User: The target is a VRR-NUC domain-containing protein from Acetatifactor, possibly one domain of it: MREKEIEKYLVNRAAEMGGRALKFVSPGCTGVPDRLVILPGGKIGFLELKAPGKKLRKEQYHRIRRLWDLGCWADAADSREGVDLFLKSLSTGIPVPARAPGMLETEEEP

The starting binder is a nanobody, numbered sequentially: QVQLVEYGGGSVQAGGYLRLSCVASGSTGSFDYMGWYRQAPGKERELVASIIGPNTINYADSVKGRFTISRDNAKNTVYLQMNSLKPEDTAVYYCAAYRYSPNPRTYWGQGTQVTVSS

In silico complex, binder last:
Amino acid sequence: MREKEIEKYLVNRAAEMGGRALKFVSPGCTGVPDRLVILPGGKIGFLELKAPGKKLRKEQYHRIRRLWDLGCWADAADSREGVDLFLKSLSTGIPVPARAPGMLETEEEP
Amino acid sequence: QVQLVEYGGGSVQAGGYLRLSCVASGSTGSFDYMGWYRQAPGKERELVASIIGPNTINYADSVKGRFTISRDNAKNTVYLQMNSLKPEDTAVYYCAAYRYSPNPRTYWGQGTQVTVSS
């Protein structure tokens, strides 16, 4: 399964829920999540898509952390299941531990 | 080990008020997300109020204008002020906390009973 297939799944699933998954482009700011997801009720989150088994780069992880620090919903997914968990969490407002893509092995330090 | 403990539950007449608190222990940092949920018998657990970061707050429609969530990060504590209580608010109230990390998990308290009599 390729990243594009996961992207198509996200787009279709978000649409089925009455929302949108848009490509998010941030010139001059590397590592930001590449999808903006909007669900009915003004529920907005950021999602980084990875090919199966691909890990988050350190910068991508830190950007997701920064989004949470600013009060935003943000996560990553490398599977259809991960996309479904993200959408469920965003729609319900209840964090479900994601089946995150393989994470960085380096320590999380300030 | 992170533990969440809810305080402040009890019985009150309709139109009354209660203040819940949830204290997190065993954590060395603040949480990204803290929230209050409730579950009445035979029903699914539902979100009541949540707070992300410093001030991103969300309320269930059924409690808007009556309930107020707040947090004290220095004490790792989240509060729920519940005013104008209705019998429909009767439930076990749970707090939850979440931190995005390489091994993310959601922590849940054991719950506190709130009973609102007519």

Where does it sit?

Reply: Against a target helix bearing Tyr61, Ile64, Arg65, Trp68 and Asp69, the adjoining Gly71 to Trp73 loop, and another loop around Pro95. The structures are modelled, so every effect on binding is a prediction, not a measurement. Replacements are made in the binder's template, the best design so far.

User: What does Tyr98Ile/Tyr100Ile do?

Reply: In CDR3, Tyr98 lies against target Trp68 and Pro95, and Tyr100 against Tyr61, Ile64 and Trp68. Predicted affinity decreases sharply, and no reliable pose emerges. Isoleucines probably cannot cover the same surface as two rings.

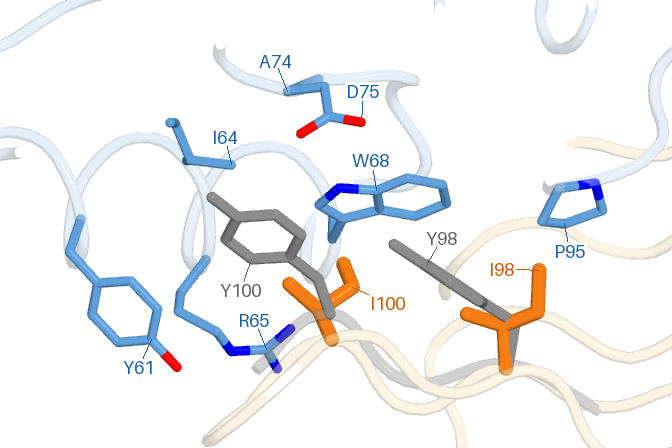
Tyr98Ile/Tyr100Ile overlaid on the template's pose near target Tyr61, Trp68 and Pro95, with old side chains gray, new ones orange and target residues blue. Throughout, dashed lines are the polar contacts of just the one model drawn; the text counts only contacts that most of the models share.

User: And Ile52Trp/Tyr100Val?

Reply: Ile52, in CDR2, rests on target Trp68, Gly71 and Trp73, while Tyr100 covers the helix. The modelled interaction gets much weaker, leaving the placement uncertain. Tryptophan may crowd its spot, or valine may leave a gap.

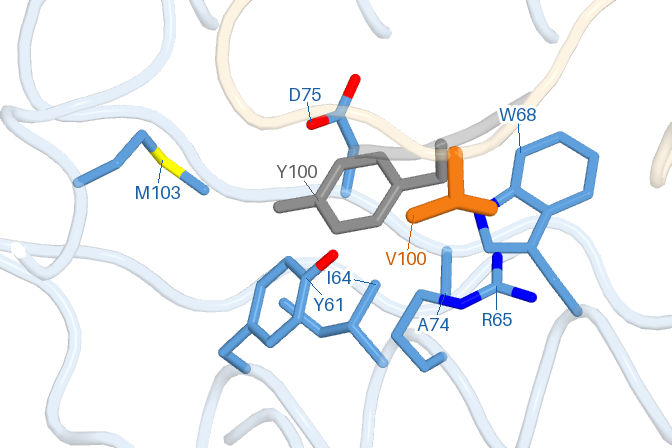
Tyr100Val overlaid on the template's pose near target Tyr61, Ile64 and Trp68.

User: What about Pro54Arg?

Reply: Pro54, in CDR2, grazes target Asp69, Leu70 and Gly71. Predicted affinity is essentially unchanged, so the template stays. Arginine only brushes Asp69, forming no salt bridge, and binder Thr56 loses its hydrogen bond to the Gly71 backbone.

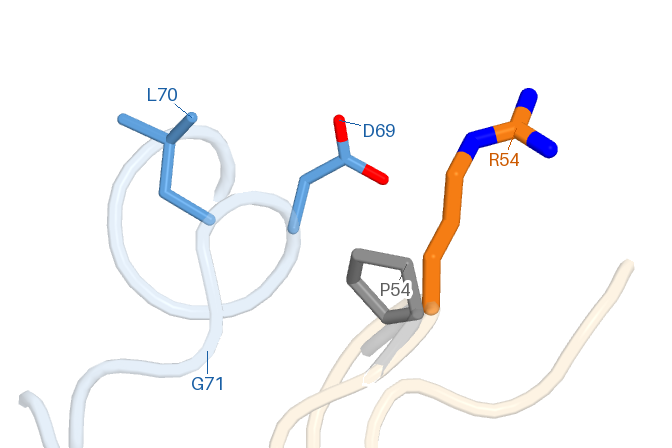
Pro54Arg beside target Asp69, Leu70 and Gly71.

User: How does Tyr100Arg/Pro104Arg fare?

Reply: Tyr100 sits on the target helix, and binder Pro104 skims target Pro97. The pair is expected to hurt badly, and the model settles on no pose. Losing the ring and adding positive charge near target Arg65 could both contribute.

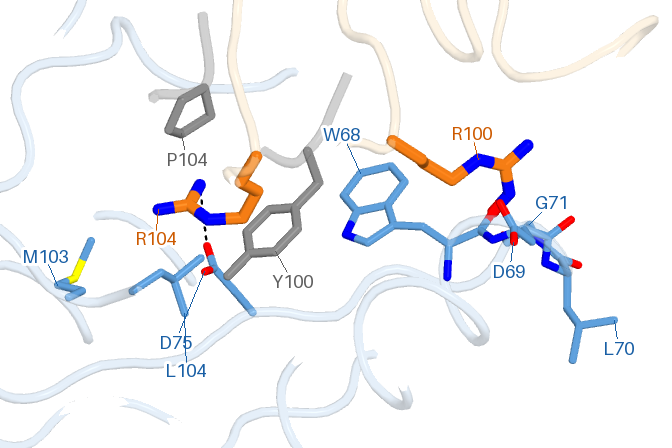
Tyr100Arg/Pro104Arg with target Trp68, Asp69, Asp75 and Leu104.

User: And Gly53Asp/Arg99Asn?

Reply: Gly53, in CDR2, lightly touches target Trp68, Asp69 and Gly71, while binder Arg99 is near the like-charged target Arg65. This is predicted to impair binding severely, with no dependable pose. Aspartate may crowd the helix and repel Asp69, outweighing any relief from removing arginine.

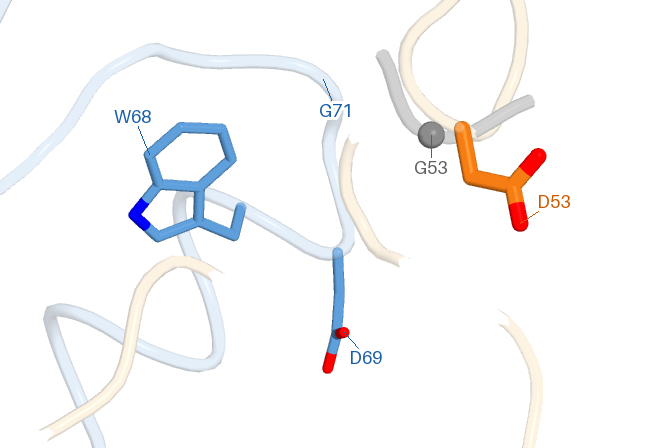
Gly53Asp overlaid on the template's pose beside target Trp68, Asp69 and Gly71.

User: What happens with Ser101Gln/Arg105Leu?

Reply: Both make only glancing contact, Ser101 with target Tyr61 and Met103, and Arg105 with Pro97. Predicted affinity decreases steeply, and the binder cannot be placed reliably. The old contacts don't explain it, though CDR3 might change shape.

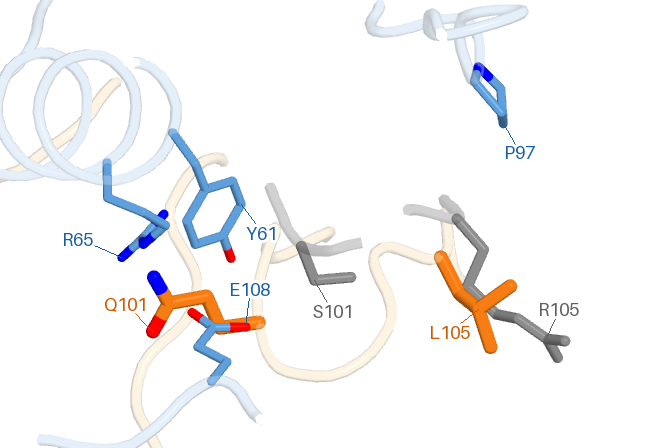
Ser101Gln/Arg105Leu overlaid on the template's pose near target Tyr61, Arg65 and Pro97.

User: What about Asp32Gln?

Reply: Asp32, in CDR1, forms a salt bridge with target Arg65 and leans on Trp68, but lies near the negative Asp69. Predicted affinity increases, making this the template. Glutamine keeps the Trp68 contact and hydrogen-bonds to Asp69 and the Arg65 backbone, while binder Tyr33 also reaches Trp68. Turning repulsion into a hydrogen bond apparently outweighs losing the salt bridge.

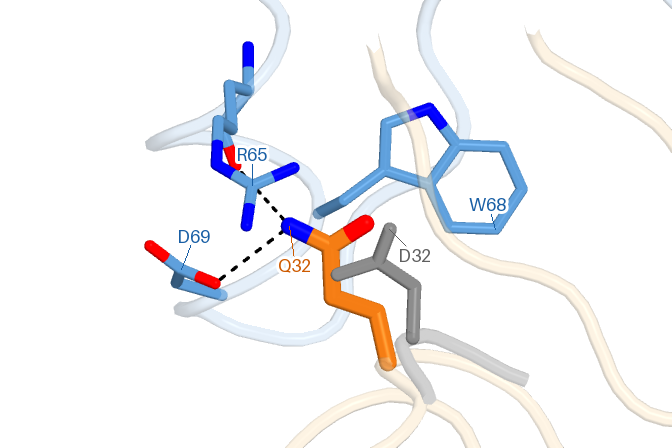
Asp32Gln beside target Arg65, Trp68 and Asp69.

User: And Tyr100Gly?

Reply: Tyr100 now contacts target Tyr61, Ile64, Arg65 and Trp68, and hydrogen-bonds to target Arg99. The modelled interaction gets far weaker. Glycine hardly reaches Tyr61 and Arg99, and binder Gln32 loses its bond to Arg65. This single replacement suggests that the ring is an anchor.

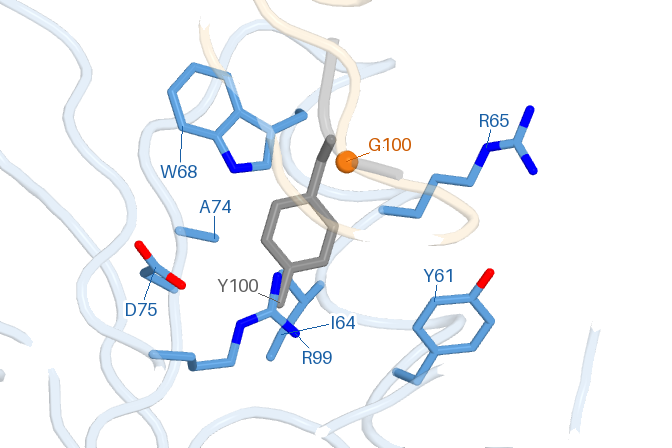
Tyr100Gly among target Tyr61, Ile64, Arg65, Trp68 and Arg99.

User: What does Tyr33Phe/Arg105Gln do?

Reply: Tyr33, in CDR1, meets target Trp68, Trp73 and Pro95 and hydrogen-bonds to the Gly93 backbone. Arg105 skims Pro97. The pair is expected to help, and both carry forward. Phenylalanine keeps the nonpolar contacts, Gln105 stays peripheral, and binder Tyr37 gains contact with Gly93. The hydroxyl seems dispensable, though neither replacement can be credited alone.

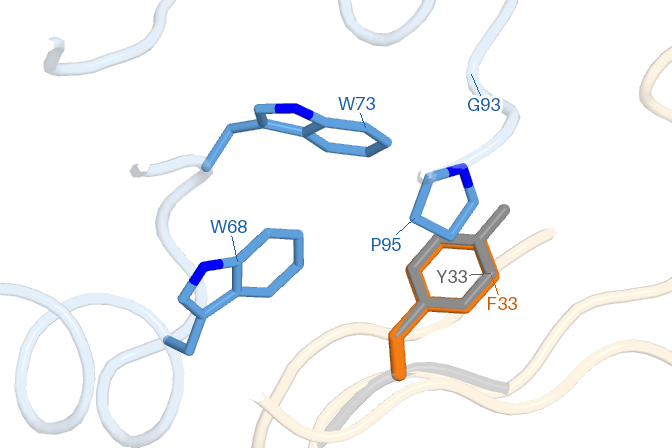
Tyr33Phe among target Trp68, Trp73, Gly93 and Pro95.

User: And Tyr98His?

Reply: Tyr98 rests against target Trp68, Pro95 and Pro97. Predicted affinity decreases greatly. Histidine touches the same residues, but binder Gln32 loses its bond to Arg65, and Ser101 and Pro102 lose backbone bonds to target Arg99. A smaller, more polar ring may support CDR3 poorly on this nonpolar patch.

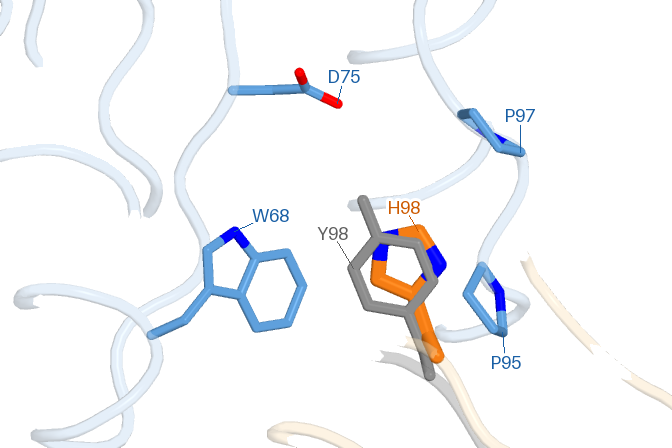
Tyr98His beside target Trp68, Pro95 and Pro97.

User: How about Tyr100Phe/Thr106Met?

Reply: Tyr100 spans the target helix and Asp75 and hydrogen-bonds to target Arg99. Thr106, in CDR3, touches Pro95 and bonds to its backbone. The combination is predicted to impair binding heavily. Phenylalanine gains Leu56 and a backbone bond to Tyr61 but loses Trp68 and Arg99. Methionine contacts Pro95 and Pro97 without a hydrogen bond, and binder Tyr37 leaves Gly93. Either missing hydroxyl could matter.

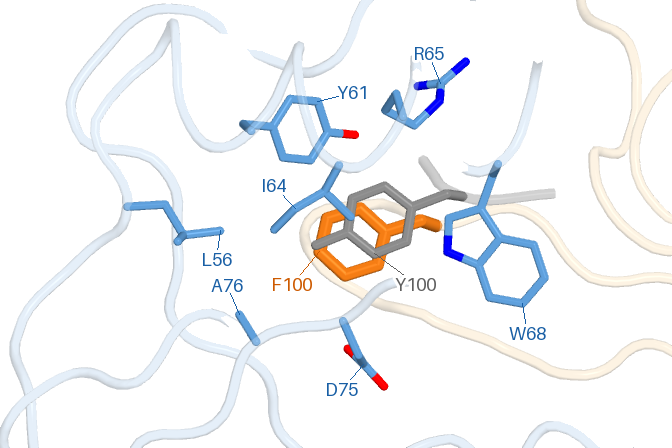
Tyr100Phe among target Leu56, Tyr61, Trp68 and Asp75.

User: And Phe33Pro/Pro54Ser?

Reply: Phe33 lies on target Trp68, Trp73 and Pro95, while Pro54 brushes Asp69. The modelled interaction gets much weaker. Pro33 keeps those three partners and Ser54 has no lasting contact, but binder Tyr100 slips off Arg65 and Trp68. Proline may distort CDR1 and shift the binder, although serine's role is unresolved.

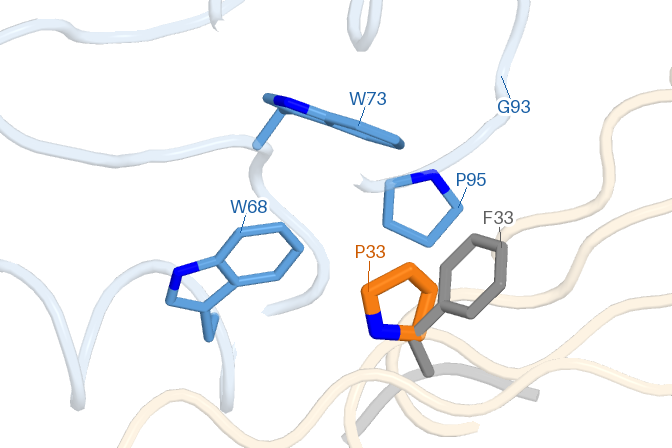
Phe33Pro among target Trp68, Trp73 and Pro95.

User: What about Ser101Gln/Thr106Lys?

Reply: Ser101 makes a backbone hydrogen bond to target Arg99, and Thr106 holds Pro95. These are expected to hurt considerably. Lysine keeps threonine's contacts, but glutamine loses the bond and only grazes Tyr61 and Arg65. Binder Tyr37 and Trp108 lose packing against Gly93 and Ile94. Both Ser101Gln designs fare poorly, hinting that a small residue suits that position, though neither isolates it.

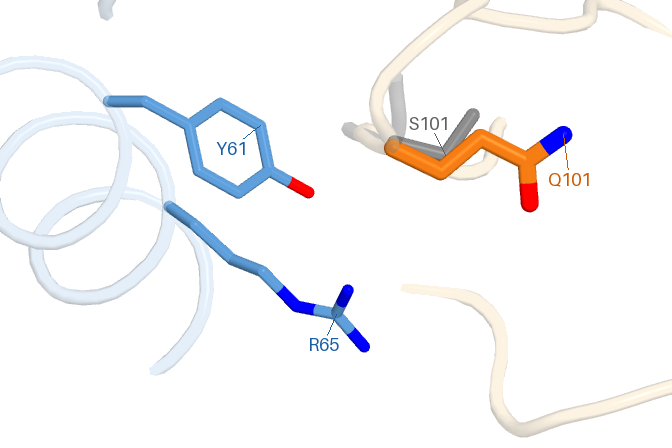
Ser101Gln near target Tyr61 and Arg65.

User: And Tyr100Trp/Thr106Asn?

Reply: Tyr100 links the target helix to Asp75 and Arg99, while Thr106 touches and bonds to Pro95. Predicted affinity decreases, though less than in the other designs replacing Tyr100. Tryptophan keeps the helix contacts, adds Leu56 and bonds to the Tyr61 backbone. Asparagine keeps the Pro95 bond without the packing. Binder positions 100 to 102 all lose their bonds to target Arg99, so a large ring may compensate only partly.

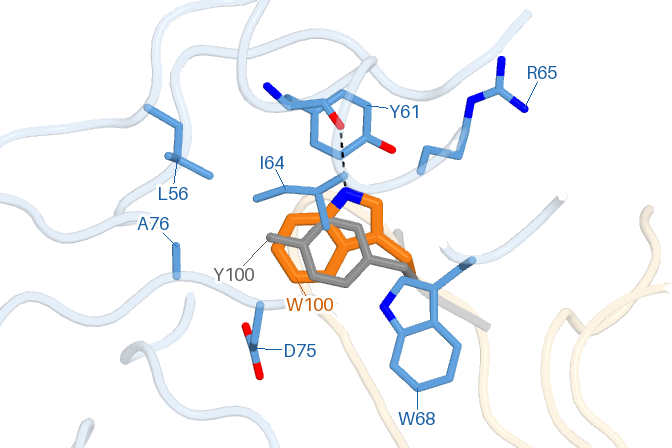
Tyr100Trp among target Leu56, Tyr61, Trp68 and Asp75.

User: What does Thr106Trp do?

Reply: It removes the small side chain that sits against target Pro95 and bonds to its backbone. The modelled interaction gets far weaker, with no trustworthy pose. Tryptophan is probably too bulky to fit beside this loop.

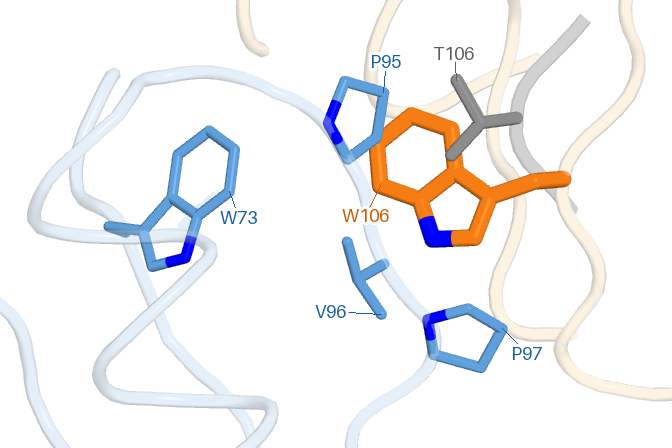
Thr106Trp overlaid on the template's pose near target Trp73, Pro95 and Pro97.

User: And Phe33Leu/Pro102Lys?

Reply: Phe33 contacts target Trp68, Trp73 and Pro95. Pro102 touches target Tyr61, Leu104 and Glu109, with a backbone bond to Arg99. The pair is predicted to improve binding and becomes the template. Leucine keeps all three contacts, suggesting that a ring is unnecessary there. Lysine retains Leu104 and the Arg99 bond and adds a backbone bond to Tyr61, plausibly through the NH that proline lacks. Their separate contributions are unknown.

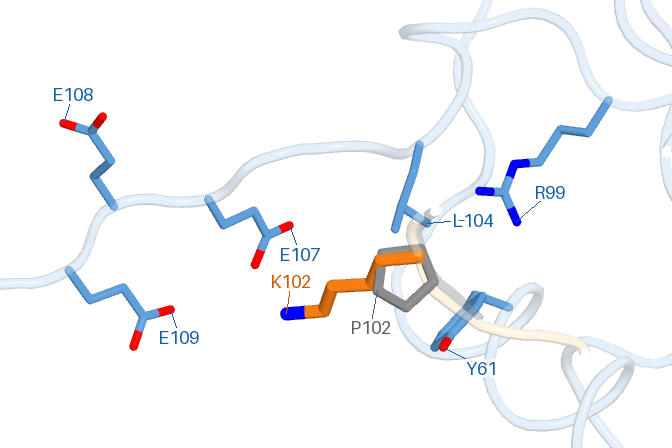
Pro102Lys near target Tyr61, Arg99, Leu104 and Glu109.

User: Which design is best overall?

Reply: The one carrying Asp32Gln/Tyr33Leu/Pro102Lys/Arg105Gln, with a confidently modelled interface and much higher predicted affinity than the start: QVQLVEYGGGSVQAGGYLRLSCVASGSTGSFQLMGWYRQAPGKERELVASIIGPNTINYADSVKGRFTISRDNAKNTVYLQMNSLKPEDTAVYYCAAYRYSKNPQTYWGQGTQVTVSS

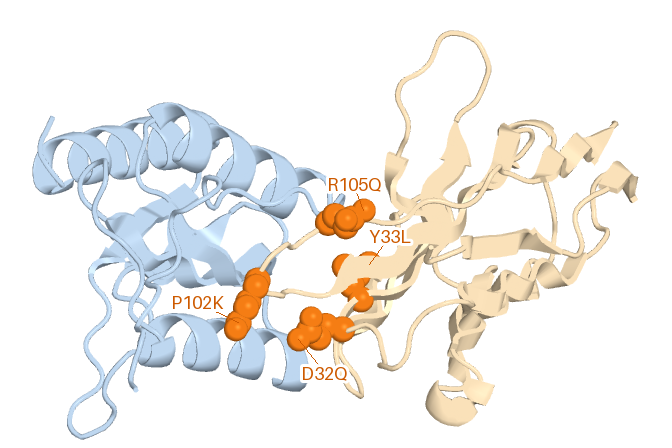
The final complex, with the target pale blue, the binder pale orange and side chains differing from the start as orange spheres.

User: What does this target want from a binder?

Reply: The predictions favor nonpolar cover around target Trp68, Trp73 and Pro95, supplied by binder Leu33, Ile52 and Tyr98, with Tyr100 spanning the helix and bonding to target Arg99. Framework Tyr37 and Trp108 rest on target Ile94.

Around that core, they favor neutral, polar Gln32 beside target Asp69, compact Thr106 against Pro95, and backbone bonds from Ser101 and Lys102 to target Arg99. Binder position 54 tolerates arginine, and 105 accepts glutamine.

They argue against removing the ring at binder position 100, placing histidine at 98 or tryptophan at 106, and keeping a negative charge at 32. More tentatively, since these replacements come only in pairs, they disfavor proline at 33, aspartate at 53 and glutamine at 101.